# Fitting a nanobody to a charged strand edge

An exposed β-strand offers backbone hydrogen bonds to almost any partner, but the surrounding side chains are more selective. On this putative Se/S carrier protein-like domain-containing protein from Sporomusaceae, acidic, basic and hydrophobic groups lay close together, and a 118-residue nanobody had to accommodate them all.

Target sequence: MTAGVKSSGTEHYDWLISFASVHQAIKAEKILVQAGIKVTAMPTPREIDISCGQCLLIAAGDEAAAFKLFAAGQVRWAKLYRRTLAQGPGGPVKIYERVSENTQL

Starting nanobody: DVQLVESGGGLVQPGGSLRLSCVASGFTVSDTTVGWVRQAPGKGLEWVSEINTGGTTRYADSVKGRFAISRDNAKNTLYLQMNRLKPEDTAVYYCARGEEGGRTFFYAGQGTQVTVSS

Backbone model:
Amino acid sequence: MTAGVKSSGTEHYDWLISFASVHQAIKAEKILVQAGIKVTAMPTPREIDISCGQCLLIAAGDEAAAFKLFAAGQVRWAKLYRRTLAQGPGGPVKIYERVSENTQL
Amino acid sequence: DVQLVESGGGLVQPGGSLRLSCVASGFTVSDTTVGWVRQAPGKGLEWVSEINTGGTTRYADSVKGRFAISRDNAKNTLYLQMNRLKPEDTAVYYCARGEEGGRTFFYAGQGTQVTVSS
């Protein structure tokens, strides 16, 4: 993997995607499942956005396919975060980088 | 919307010092844990330091005794004083927001480059 854009170019990470609404998150999850893309739904971490209810996690490498499907299905995603593990003071911590925002909302 | 704008990086010789700043908007730096993470060329992201709402500071072992985190609540600004810099401190430094006592940090800034080279 080529480094050079954001915080992590070579380490283990996945993607967290937020949506305009819980309805949009549910729609997105269905689309991804139907396409065979592994997806995990989870509550939005409080550190990111207190008002957003549900986010989706997808594996590194699936983002291009996922976002093509979202465009085709007119899914109103909101923000894309890269999620990485790093060593913190009491063990591993999860670090979220906002990589992108949907400017079409 | 949360914004974090880092500054203060530069080129410095080993043994030198730099002070990094991070101006925050969209939240109050005293209301949450805030800190610094870094990414060296070709390496993964590394947590560096944090300061919680109560003012307790913590540091990665690699920087303990050399770096000091602080904040100025009136300016909504986080600082990292870096002393006795080493070539292995070369990285892009990002400021981050975290949860009190939690395992999650968020950053969104462009970072500031620190290069330590003789």

All structures and binding effects here were model predictions, and experiments might show otherwise. Numbering runs sequentially along each chain and follows no antibody scheme.

At the start, binder residues 103 to 107, in the CDR3 loop, ran alongside the target strand from V93 to R98. Each round modified the parent sequence, meaning the best design so far.

## Round 1: Position 58

With R to V at position 58, predicted binding was about as strong as in the parent sequence, which was kept. Both side chains, on the flank of CDR2, rested against target P89, suggesting that this contact needed no charge.

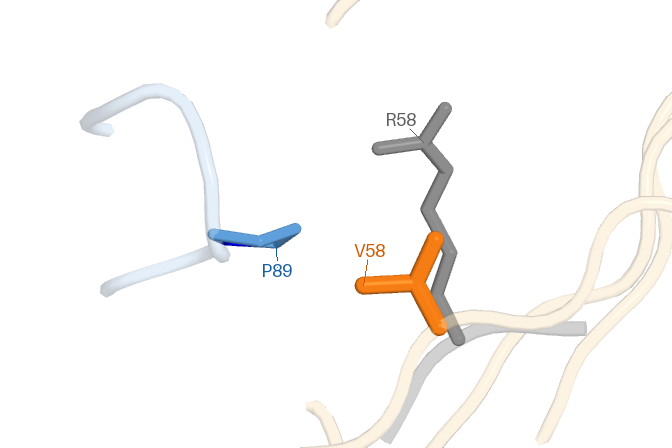
R to V at position 58 near target P89, with the old side chain gray, the new one orange and target residues blue. Here and below, any dashes link polar atoms that lie close in one sampled model; the text counts only contacts that most of the models share.

## Round 2: Positions 58 and 106

Given R to K at position 58 and F to N at position 106, the model expected diminished binding. It could not place this variant reliably. Binder F106 had lain against target Y81, Y96 and R98, where a small amide might poorly replace a ring, but neither change was tested alone.

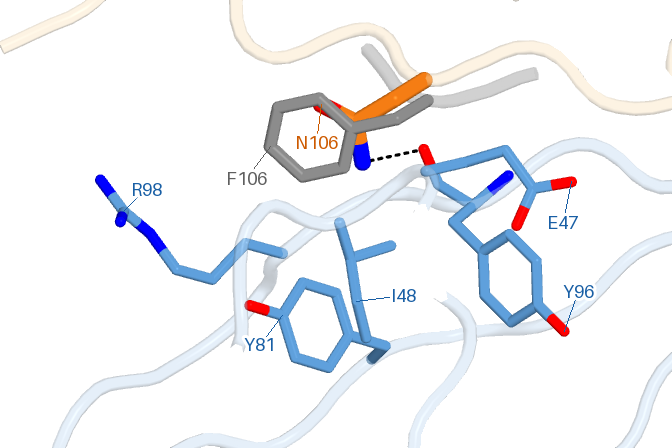
F to N at position 106, with target Y81, Y96 and R98.

## Round 3: Positions 105 and 107

For F to Y at position 105 with Y to W at position 107, predicted affinity was lower. Both original residues had formed backbone hydrogen bonds with the target strand. Larger rings may have disturbed that pairing, although no dependable structure emerged to show it.

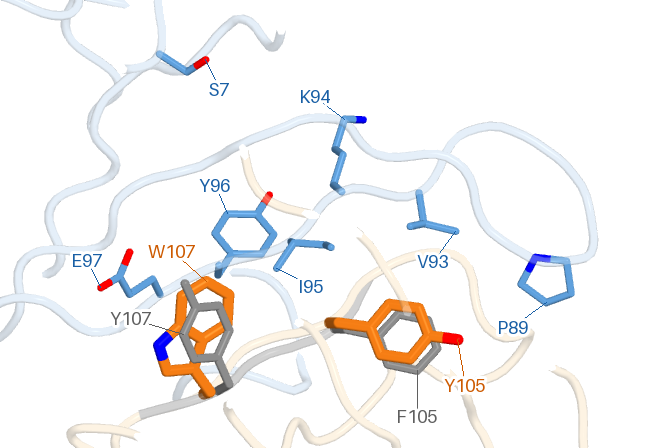
F to Y at position 105 and Y to W at position 107, along target V93 to E97.

## Round 4: Position 107

Binding was computed for Y to D at position 107, and the change hurt it. The tyrosine had touched target I95 and Y96 and hydrogen-bonded to E97. The new arrangement was uncertain, but aspartate plausibly sacrificed packing while bringing negative charge toward that glutamate.

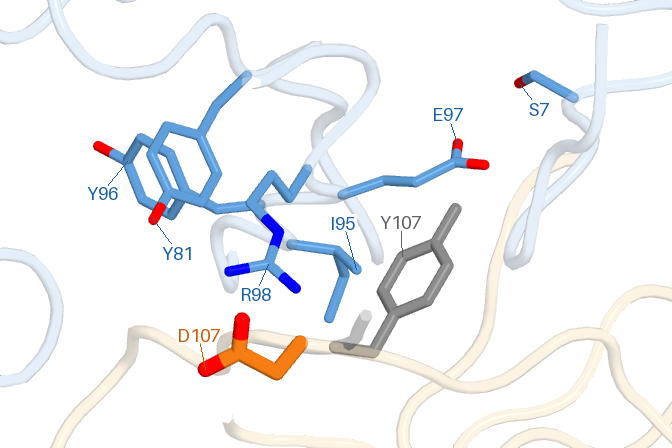
Y to D at position 107, with target I95, Y96 and E97.

## Round 5: Position 104

The binder was modified by T to D at position 104, and its predicted affinity rose. Threonine had leaned on target E47 and Y96. Aspartate kept the Y96 contact and engaged target K94 through packing, a salt bridge and a hydrogen bond to its backbone, so an acid appeared to suit this spot. This variant became the parent sequence.

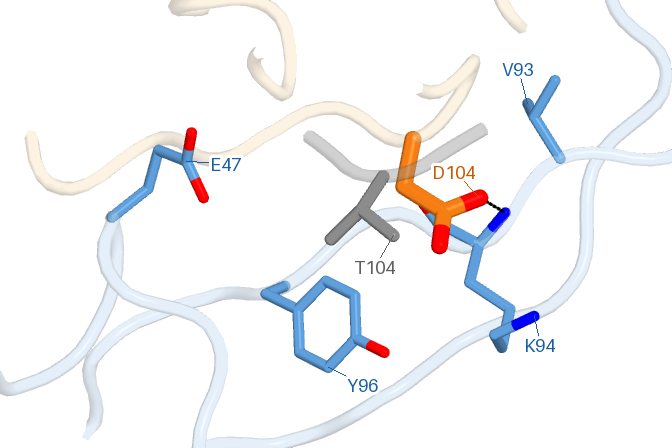
T to D at position 104, with target E47, K94 and Y96.

## Round 6: Positions 100 and 107

With E to H at position 100 and Y to R at position 107, modelled binding was far stronger. Histidine removed a negative charge near target E47, kept the backbone hydrogen bond to it, and added packing and a hydrogen bond with target R46. Arginine still lay against target I95 and E97, now forming a salt bridge with the latter, though a backbone bond to target R98 disappeared.

Both changes seemed to improve the charge match, but their shares could not be separated. Both were carried forward.

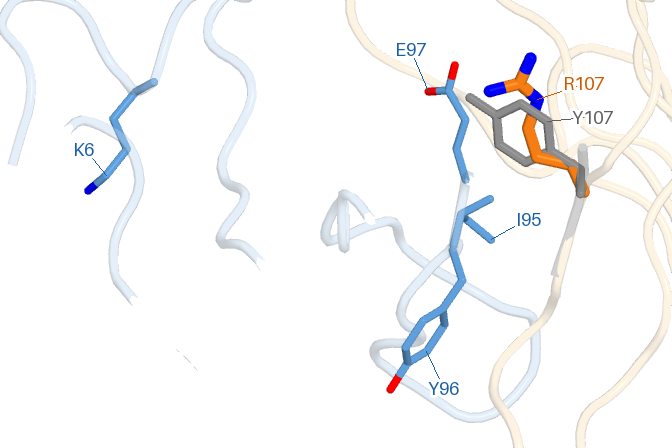
Y to R at position 107, with target I95, Y96 and E97.

## Round 7: Position 104

Given D to T at position 104, a reversion, the model expected greatly diminished binding. The hydrogen bond to the target K94 backbone vanished, binder H100 let go of target R46, and binder E99 approached the like-charged target E47. Aspartate may therefore have helped position the wider loop.

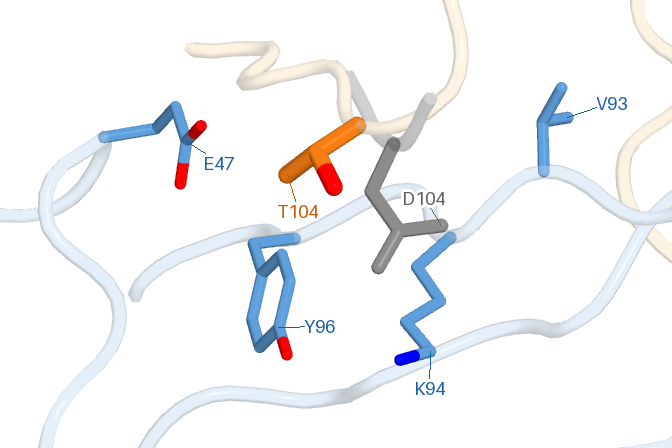
D to T at position 104, with target E47, K94 and Y96.

## Round 8: Positions 98 and 106

For G to K at position 98 with F to Y at position 106, predicted affinity was much lower. Lysine, like glycine, only grazed target E47. Tyrosine retained contact with target I48 and Y96 but lost P45 and E47, while binder E99 moved against E47. Either change could have been responsible.

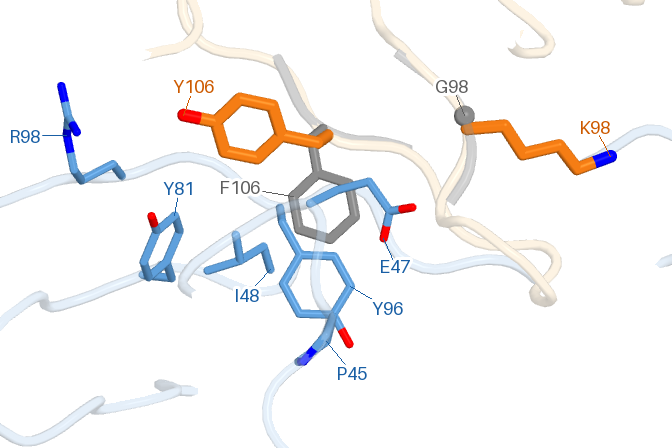
G to K at position 98 and F to Y at position 106, with target P45, E47, I48 and Y96.

## Round 9: Position 99

When evaluated, E to R at position 99 hurt predicted binding badly. Glutamate had scarcely reached target E47, whereas arginine formed a salt bridge with it and touched target P45. However, binder H100 lost its hold on both target R46 and E47. The new ion pair apparently cost more next door than it supplied.

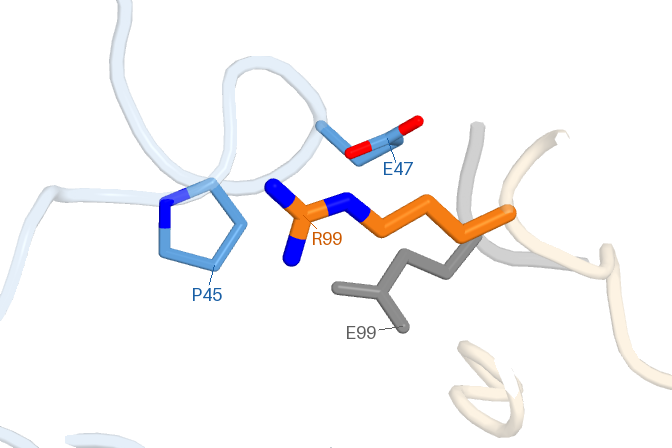
E to R at position 99, with target P45 and E47.

## Round 10: Position 103

Through R to Y at position 103, computed affinity fell steeply. Arginine had stretched along target G90 and V93, while tyrosine merely brushed V93. A rigid ring may have followed this target loop less well than a long, flexible chain.

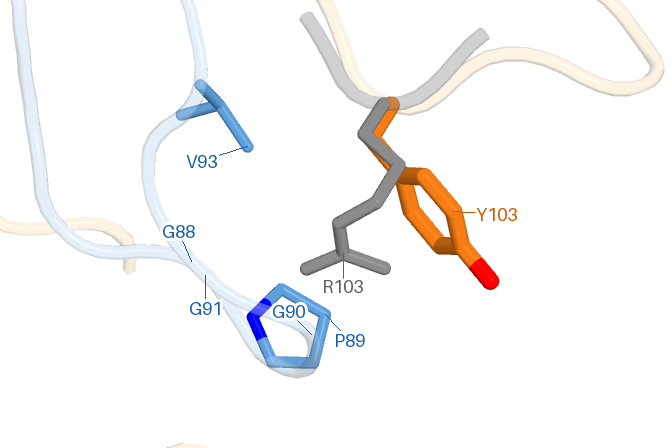
R to Y at position 103, with target G88 to G91 and V93.

## Round 11: Position 105

With F to Y at position 105 alone, predicted binding was weaker than in the parent sequence. Backbone bonds to target K94 and Y96 survived, but the ring shifted from target I95 to V93. The added hydroxyl perhaps fitted this nonpolar patch poorly.

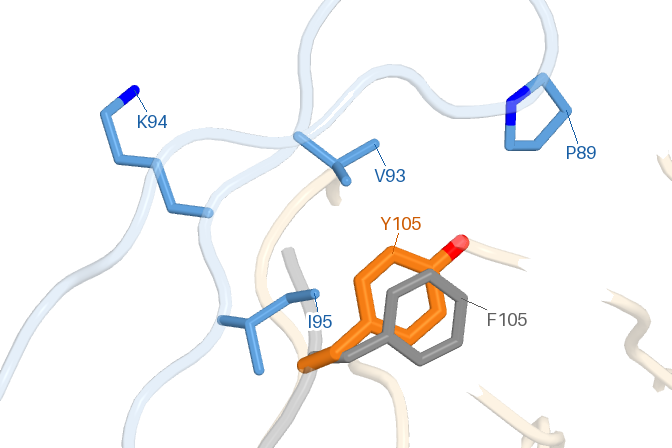
F to Y at position 105, with target V93, K94 and I95.

## Round 12: Position 104

Given D to Y at position 104, expected binding was sharply diminished. Tyrosine touched target P45, K94 and Y96 but lacked aspartate's hydrogen bond to the K94 backbone. As with threonine, binder H100 separated from target R46, suggesting that bulk could not replace the polar anchor.

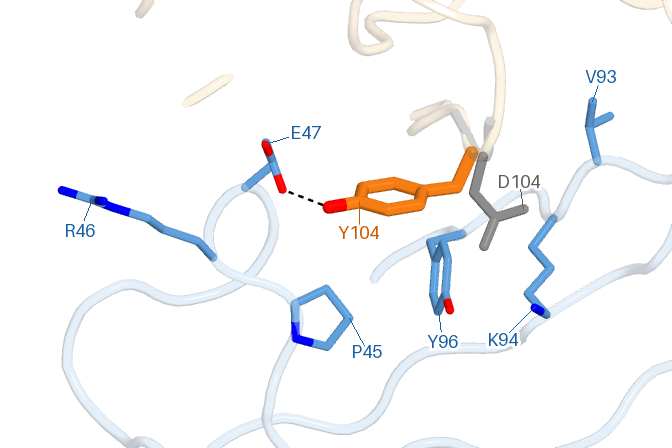
D to Y at position 104, with target P45, R46, K94 and Y96.

## Round 13: Position 103

For R to L at position 103, modelled affinity was far lower. Leucine gave up arginine's packing against target G90 and V93 and only skimmed P92 to K94. Binder H100 also lost its hydrogen bond to target R46. Hydrophobicity seemed no substitute for flexible reach.

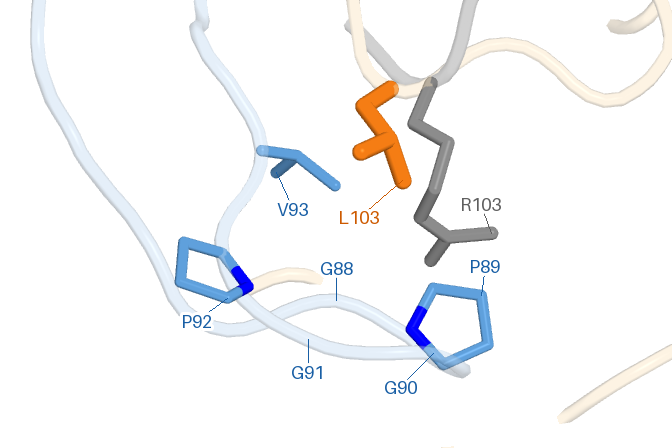
R to L at position 103, beside target G88 to V93.

## Round 14: Position 100

Binding was computed for H to N at position 100, and it suffered. Histidine had engaged target R46 and E47, but asparagine found no lasting contact, and binder D104 lost its hydrogen bond to target K94. Polarity alone appeared insufficient without the ring.

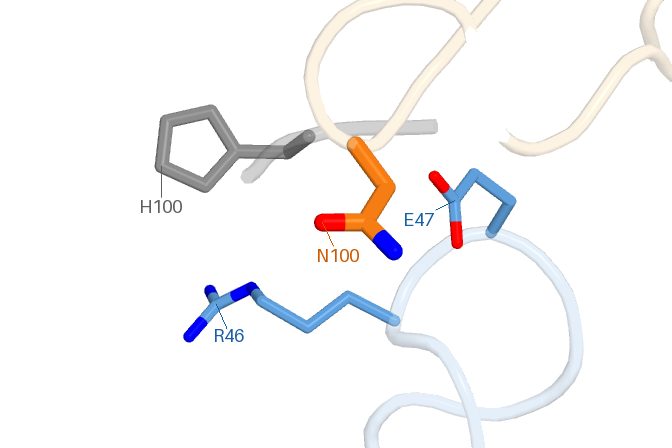
H to N at position 100, with target R46 and E47.

## Round 15: Position 105

Through F to Q at position 105, predicted affinity fell sharply. Phenylalanine had covered target I95 while its backbone paired with target K94 and Y96. The variant gave no trustworthy complex, so a need for nonpolar packing remained an inference, though one consistent with round 11.

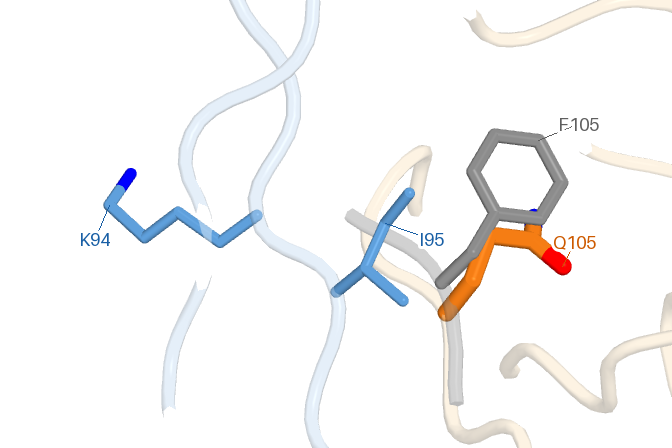
F to Q at position 105, with target K94 and I95.

## Round 16: Position 99

With E to K at position 99, predicted binding was stronger, and the change was kept. Glutamate had hovered near target E47, whereas lysine settled against target P45 and Y96 without a salt bridge. Unlike arginine, it left the contacts of binder H100 intact. The benefit probably came from adding packing and removing an acid without displacing that neighbour.

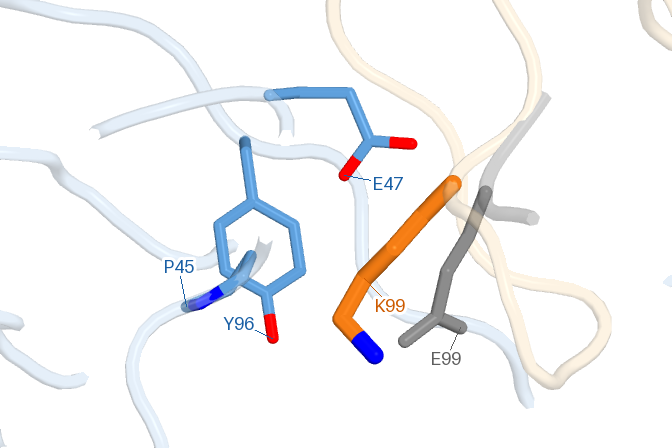
E to K at position 99, with target P45, E47 and Y96.

## What this target wants from a binder

The best design came from round 16: DVQLVESGGGLVQPGGSLRLSCVASGFTVSDTTVGWVRQAPGKGLEWVSEINTGGTTRYADSVKGRFAISRDNAKNTLYLQMNRLKPEDTAVYYCARGKHGGRDFFRAGQGTQVTVSS

It carried E to K at position 99, E to H at position 100, T to D at position 104 and Y to R at position 107. Its interface was modelled with confidence, and its predicted binding far exceeded that of the starting nanobody.

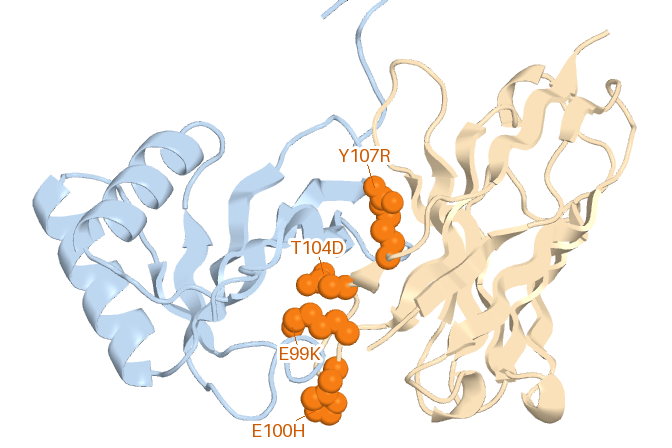
The final complex, with the target pale blue, the binder pale orange and side chains that differ from the start as orange spheres.

The predictions favored a CDR3 paired backbone to backbone with target K94 and Y96. Along that strand they preferred aspartate at binder position 104 to bond to the target K94 backbone, phenylalanine at 105 against target I95, and arginine at 107 opposite target E97, although that arginine was never tested alone. Binder F106 supplied a ring against target I48, Y81 and Y96, while binder framework residues L45 and W47 covered target I95 and P89, respectively.

Near the target loop from P45 to E47, the predictions favored histidine at binder position 100 and lysine at 99. They also favored keeping binder R103, although its lack of firm contacts in the final model left the reason unclear. They disfavored an acid at 107, added polarity at 105, and changes that bought a new contact at the expense of binder H100's hold on target R46.